The target is a DUF447 family protein from the Methanomicrobiaceae, and the sequence used here may represent just one domain of it. The binding site spreads over several strands, which offer aromatic and aliphatic side chains, and onto neighbouring loops and helices that carry many polar and charged groups.

Target sequence: MGLLREGINEVIATTRDNAAPMGIICRNGALSMVLFKGSHTEANIRRDGWVVANVTHDPAVWVRTAFADLPPEAFVEIEAGGRAVQRLAACEAWAAFRATVRHETAETYFVALEPLGEGVIAGGKVQAHNRGFAGIIEATVHATRYVQNGDPALKALIDHHLAIVRKCGGPREREAAALLEEYII

We begin with a minibinder of 67 residues in three helices: RRRRRRRRRLRRRRRRYRRLQRYYLTTEEGQKELAEQFEISKKIGLNPENPQEFLEWLLDQQIFQAN

A model of the two together, with the target as the first chain:
């Protein structure tokens, strides 16, 4: 079974010199994603035909990649399936995929993913679930839409999840919450 | 400089987001595409209850993966 499992896998997707949050869908062992036209991720995938899913529990990386670019030193070139691809330097694990467009609409591509290789970074530790980390993910999703329209209902959702961060998060989650708040002002 | 790049990035994302909303909500072609994507989404493992819920998910994903 590999690093990705049935359902929607929340990962940081890397393509050449670019990182973005991404949901990778697994159903009956088949992996896919919905990819919007107009992003650097979309352009890189169409040009190069690969993507790397990075597993990380660093909540600041989730906030940063949703709103900003990572610096060049955040990326490491590796070989997978006979081709050079890029992972995050600080990932906990990675899975590389060949990406093939199966269906195109006016605004999206439906992309099938075929495994090229995966790895787990030595020296990392398996950590118990932290509800504050999940709260950062949820708050960040709402925040990306909130900054577009200022919807008070989205702000209420952000506040709801940030309250969970305060109750259950550690220093990293609290720092990521502060960073998120900087982006939504 | 970082603040200027961030504001430009946000304005570009806002324009795209609003364009997508108008397309899917107000045009016959957009509504037809939404219905098609809704059926595809169910086949690939997404579990939206109805097309409106799917549209909300779709727009969220567009913004979340916007890099």

Every effect described rests on how a predictive model scores the interface, so structures and outcomes alike are computed, not measured.

What happens if we make Arg13Leu + Glu56Val + Leu58Phe in this starting sequence, our working design? Predicted affinity falls. Beforehand, binder Arg13 hydrogen-bonds to the backbone of target Ala66, while in the third helix Glu56 grazes target Arg145 and Leu58 rests against target Phe36. The variant cannot be placed on the target with confidence. Losing polar partners or crowding Phe36 might be responsible, but we cannot separate the three substitutions, and none is kept.

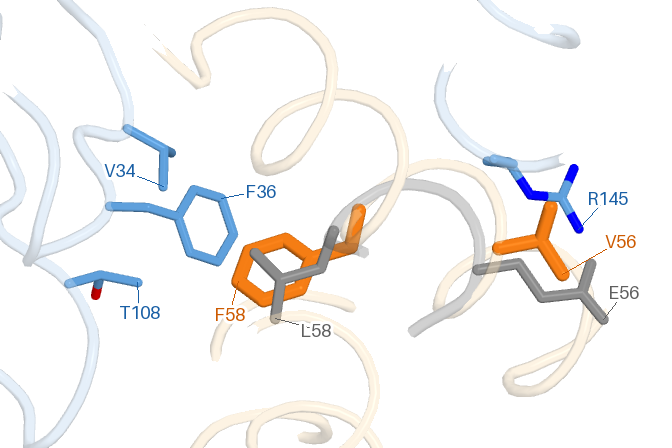
Binder substitutions Leu58Phe and Glu56Val, with old side chains in gray, new ones in orange, and target Val34, Phe36, Thr108 and Arg145 in blue. Throughout, dashed lines are the polar contacts of just the one model drawn; the description keeps to bonds found in a majority of the models.

How does Glu36His, in the binder's second helix, fare? It scores below the working design. The glutamate forms a hydrogen bond with His103 on a target strand, and with histidine in its place no reliable binding arrangement emerges. Histidine can form hydrogen bonds too, but its ring may not reproduce the reach or charge of the carboxylate.

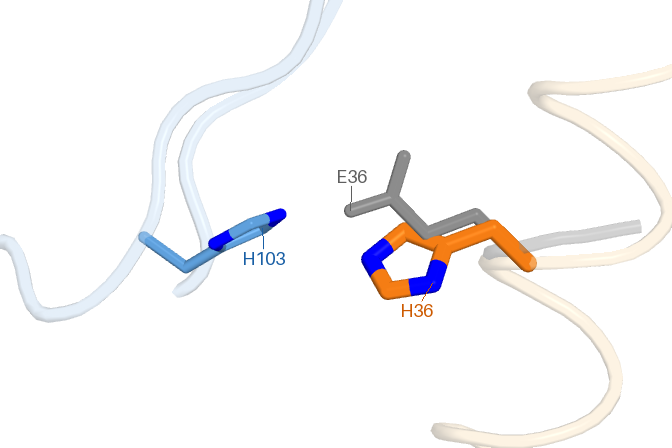
Glu36His on the binder, shown with target His103.

What would you expect from Ala66Val, in the binder's tail? This substitution is expected to reduce affinity. The alanine only brushes target Ser39, and the valine variant's position on the target is uncertain. A branched side chain may be hard to accommodate here, though so faint a contact explains little.

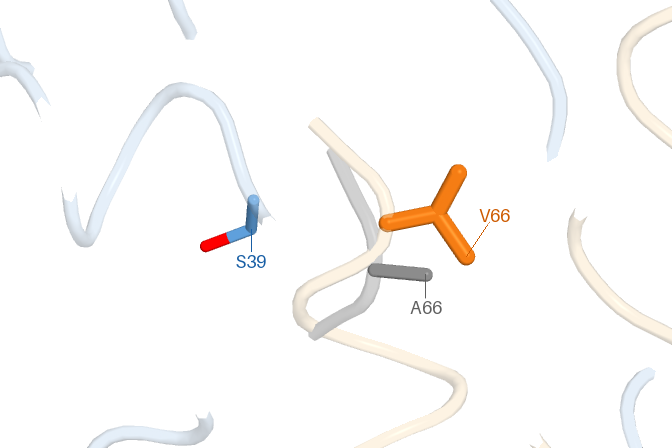
Binder Ala66Val beside target Ser39.

And Ile40Met, back in the second helix? Predicted affinity stays about the same. Methionine lies against target His103 and Phe110 just as isoleucine does, suggesting that these rings accept either a branched or a flexible hydrophobic partner. The working design retains isoleucine.

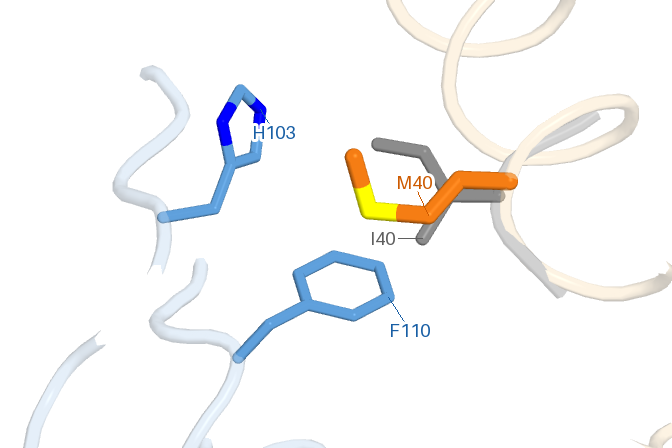
Binder Ile40Met with target His103 and Phe110.

What does Glu36Asp do? Predicted affinity falls. Aspartate has the same charge as glutamate but is one methylene shorter, and the complex is no longer modelled with confidence. Charge alone therefore seems insufficient: the hydrogen bond to target His103 may need the full length of glutamate.

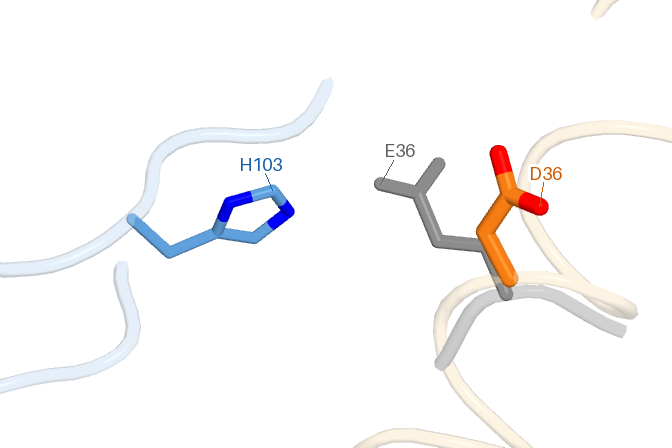
Binder Glu36Asp next to target His103.

Now to the third helix: what comes of Phe64Asn? Predicted affinity rises sharply, and this variant becomes the working design. The phenylalanine touches target Pro21, Trp62, Ala66, Thr140 and Val141, whereas asparagine keeps only Pro21. Elsewhere, binder Glu36, Trp57 and Gln65 gain contacts with target Thr105, Ile25 and Leu35, respectively, while binder Arg14 and Asn67 each lose a hydrogen bond. The binder may settle differently in this sequence context, but the local contacts do not explain so large a gain.

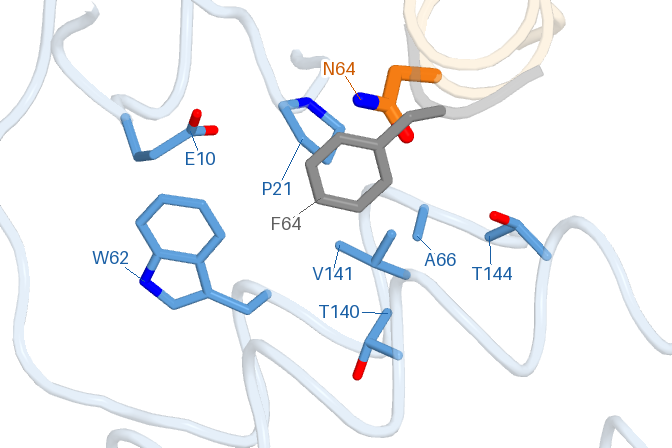
Binder Phe64Asn among target residues including Pro21, Trp62, Ala66, Thr140 and Val141.

One helical turn away, what is the effect of Asp60Val? It is expected to enhance affinity, and we carry it forward. The aspartate forms a salt bridge with target Arg145; valine instead nestles against both Arg145 and Val141. Binder Arg14 also gains hydrogen bonds to target Gln148, and binder Ile44 reaches target Ser32. Remember that arginine has a hydrocarbon stem beneath its charged tip. Together with Val141, that stem plausibly offers a patch better suited to a nonpolar group than to a carboxylate, which is costly to strip of water.

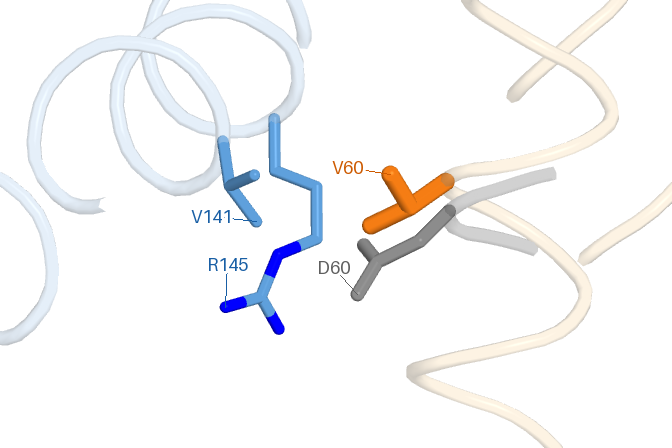
Binder Asp60Val with target Val141 and Arg145.

Where does Glu33Arg, in the second helix, leave us? Far below the working design in predicted affinity. Binder Glu33 lies along a target loop, hydrogen-bonding to Thr105 and to the backbone of Ala106 and Glu107. With arginine, the prediction yields no trustworthy complex. A carboxylate accepts hydrogen bonds while arginine's side chain donates them, so the swap probably dismantles this network.

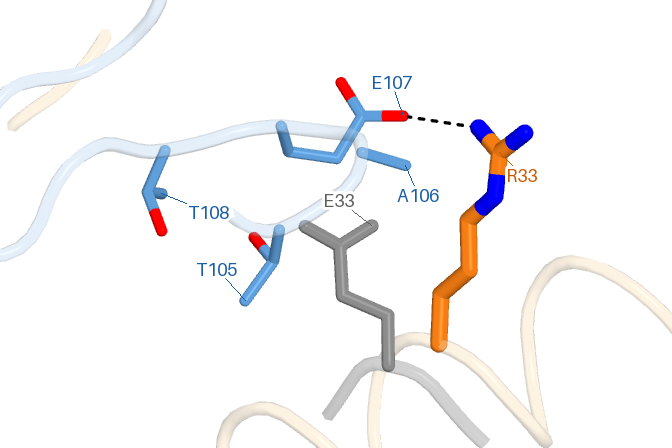
Binder Glu33Arg alongside target Thr105, Ala106, Glu107 and Thr108.

What about Tyr24Trp, in the first helix? Predicted affinity falls steeply. The tyrosine only skims target Phe36, Glu107 and Thr108, while tryptophan presses against Phe36 and Glu107. Binder Gln61 and Gln65 also gain contact with Phe36. However, binder Glu33 now sits near the like charge of target Glu107, and binder Ile44 and Trp57 lose touch with target Ser32 and Ile25. The larger ring may gain its contacts by displacing the rest of the interface.

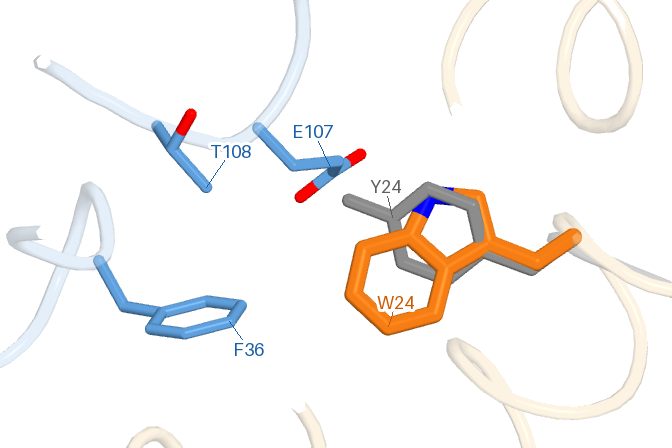
Binder Tyr24Trp with target Phe36, Glu107 and Thr108.

How does the combination Gln62Phe + Ile63Leu + Asn67Asp compare? It scores above the working design and takes its place. Binder Phe62 meets target Phe36 as the glutamine did, now pairing two aromatic rings. Leu63 keeps the isoleucine's contacts with target Thr144 and Arg145 and adds Gln148. At the binder's end, Asn67 bonded to the backbone of target Thr65 and Ala68, whereas Asp67 hydrogen-bonds to both the side chain and backbone of target His40. Any of these could help, so the credit belongs to the set.

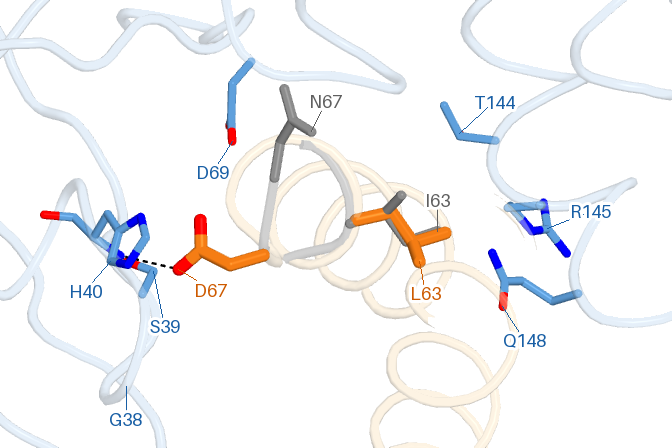
Binder Asn67Asp and Ile63Leu, with target residues including His40, Thr144, Arg145 and Gln148.

In this background, what follows from Asn64Met? Predicted affinity is essentially unchanged, so asparagine stays. Methionine retains the contact with target Pro21 and adds Ala66, Val141 and Thr144. Touching more of this surface apparently brings no net benefit.

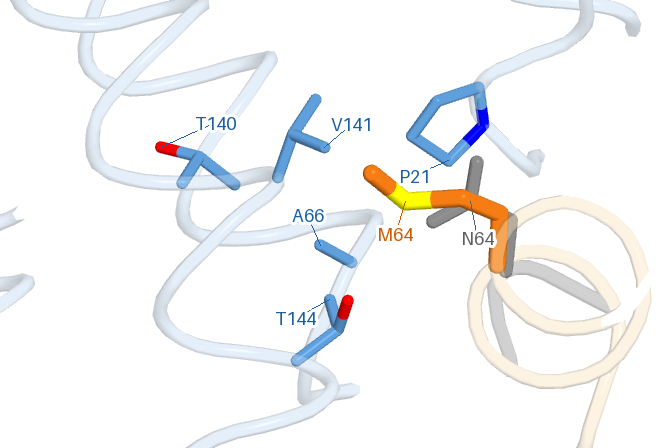
Binder Asn64Met amid target Pro21, Ala66, Thr140, Val141 and Thr144.

How does Tyr24Trp behave in the present working design? It is expected to reduce affinity. Here tyrosine leans on target Glu107, and tryptophan trades that contact for Phe36. Despite some new contacts elsewhere, binder Glu33 again approaches the negative charge of Glu107, and binder Ile44 again leaves target Ser32. Seeing this pattern in two backgrounds supports the idea that the bulkier ring shifts the second helix.

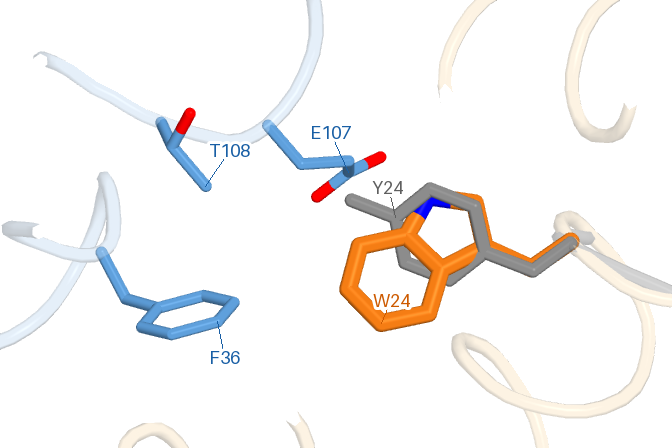
Tyr24Trp on the binder, near target Phe36, Glu107 and Thr108.

What if Asn64Phe puts the original residue back? The variant scores about level with the working design, which keeps Asn64. Phenylalanine adds target Ala66 and Thr144 to the Pro21 contact, but does not reach Trp62, Thr140 or Val141 as it did at the start. The earlier advantage of asparagine thus seems to depend on context, perhaps because the intervening substitutions let the ring sit differently.

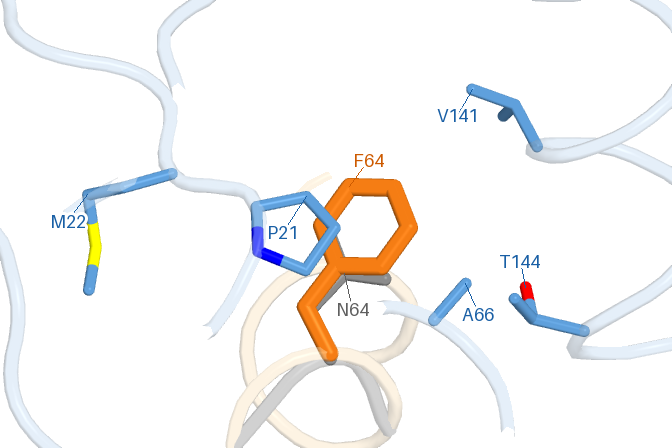
Binder Asn64Phe with target Pro21, Met22, Ala66, Val141 and Thr144.

What do you make of Glu36Asp + Gln37Glu + Ile40Tyr, along one face of the second helix? Predicted affinity falls. Asp36 loses the bond to target His103 and finds no stable partner. Glu37 keeps the glutamine's hydrogen bond to target Thr105 but not the one to Thr108, while Tyr40 still covers target His103 and Phe110. Binder Glu33 also loses bonds to target Thr105 and Glu107. A frayed polar network is a likely cause, consistent with Glu36Asp alone, although each substitution's share is unknown.

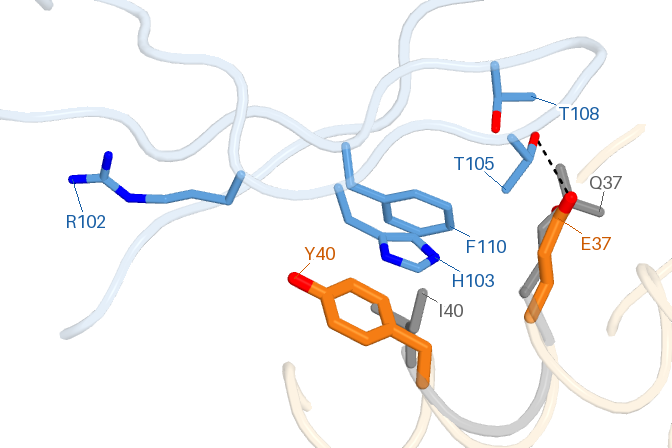
Binder Gln37Glu and Ile40Tyr, with target Arg102, His103, Thr105, Thr108 and Phe110.

And Glu36Trp? This variant scores far below the working design. Tryptophan lies against target His103 without the glutamate's hydrogen bond, and binder Glu33 and Ile44 lose their packing with target Glu107 and Ser32. Taken with the histidine and aspartate variants, this suggests that the position needs both glutamate's length and its carboxylate.

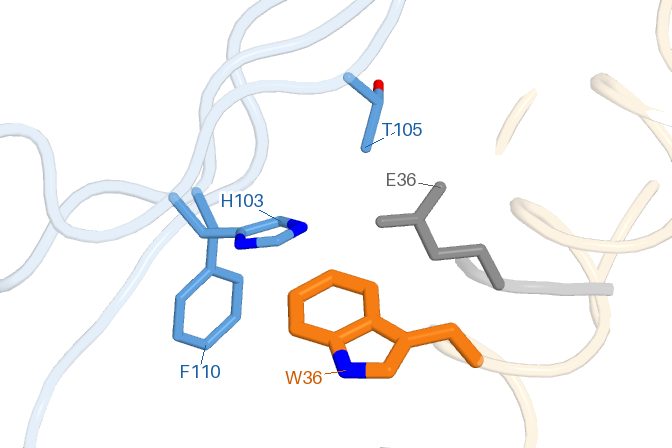
Binder Glu36Trp beside target His103, Thr105 and Phe110.

Near the start of the first helix, what does Arg6Leu bring? Predicted affinity holds roughly steady, and arginine is retained. Both side chains rest on target Tyr183, so this contact probably relies on hydrocarbon surface more than on charge.

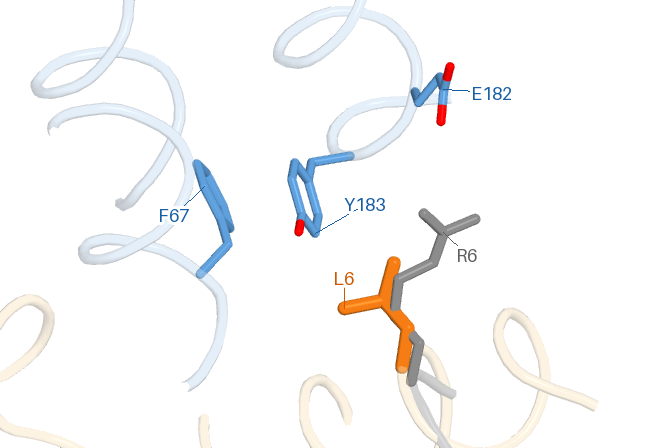
Binder Arg6Leu with target Phe67, Glu182 and Tyr183.

Two turns along, how does Arg13Gln turn out? It is expected to leave affinity much as it is, and it is not adopted. The arginine's hydrogen bond to the backbone of target Ala66 gives way to a hydrogen bond and packing with target Gln148. One polar interaction may simply compensate for the other.

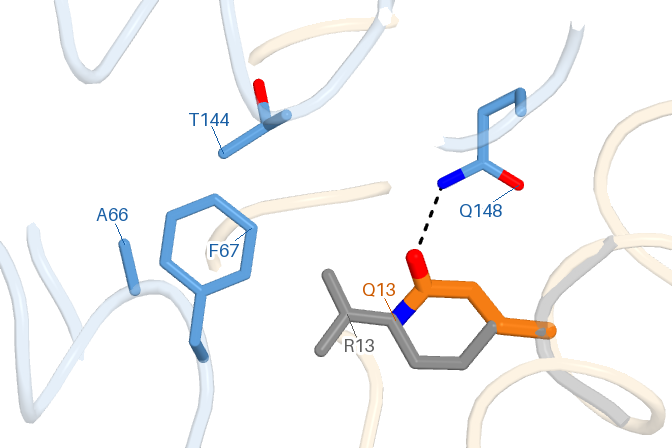
Binder Arg13Gln with target Ala66, Phe67, Thr144 and Gln148.

The best design overall carries Asp60Val + Gln62Phe + Ile63Leu + Phe64Asn + Asn67Asp. It scores far above the starting design, and its interface is modelled with confidence.

Final sequence: RRRRRRRRRLRRRRRRYRRLQRYYLTTEEGQKELAEQFEISKKIGLNPENPQEFLEWLLVQFLNQAD

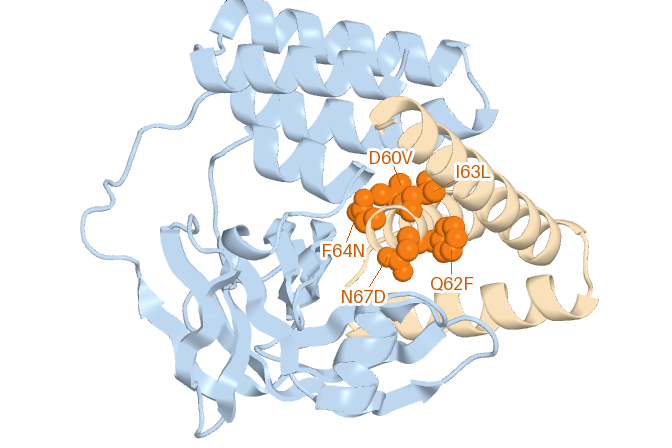
The whole final complex, with the target in pale blue, the binder in pale orange, and side chains that differ from the start as orange spheres.

So what does this target want from a binder? On the second helix, the predictions favor precisely matched polar groups: Glu33 against the target loop from Thr105 to Glu107, Glu36 reaching target His103, and probably Gln37 bridging target Thr105 and Thr108. Beside them, binder position 40 can use isoleucine or methionine to cover target His103 and Phe110.

On the third helix and tail, they favor nonpolar valine at position 60 against target Val141 and Arg145. They also favor, as a set, aromatic Phe62 on target Phe36, aliphatic Leu63 on the helix bearing target Thr144, and Asp67 bonded to target His40. Asparagine suits binder position 64, though methionine and phenylalanine score similarly in the final background. On the first helix, position 6 tolerates leucine and position 13 glutamine.

The predictions argue against reversing the charge at binder position 33, shortening Glu36 or replacing it with a ring, and enlarging Tyr24 to tryptophan or the binder's Ala66 to valine. They favor preserving the second helix's hydrogen bonds over adding bulk merely to touch more of the target.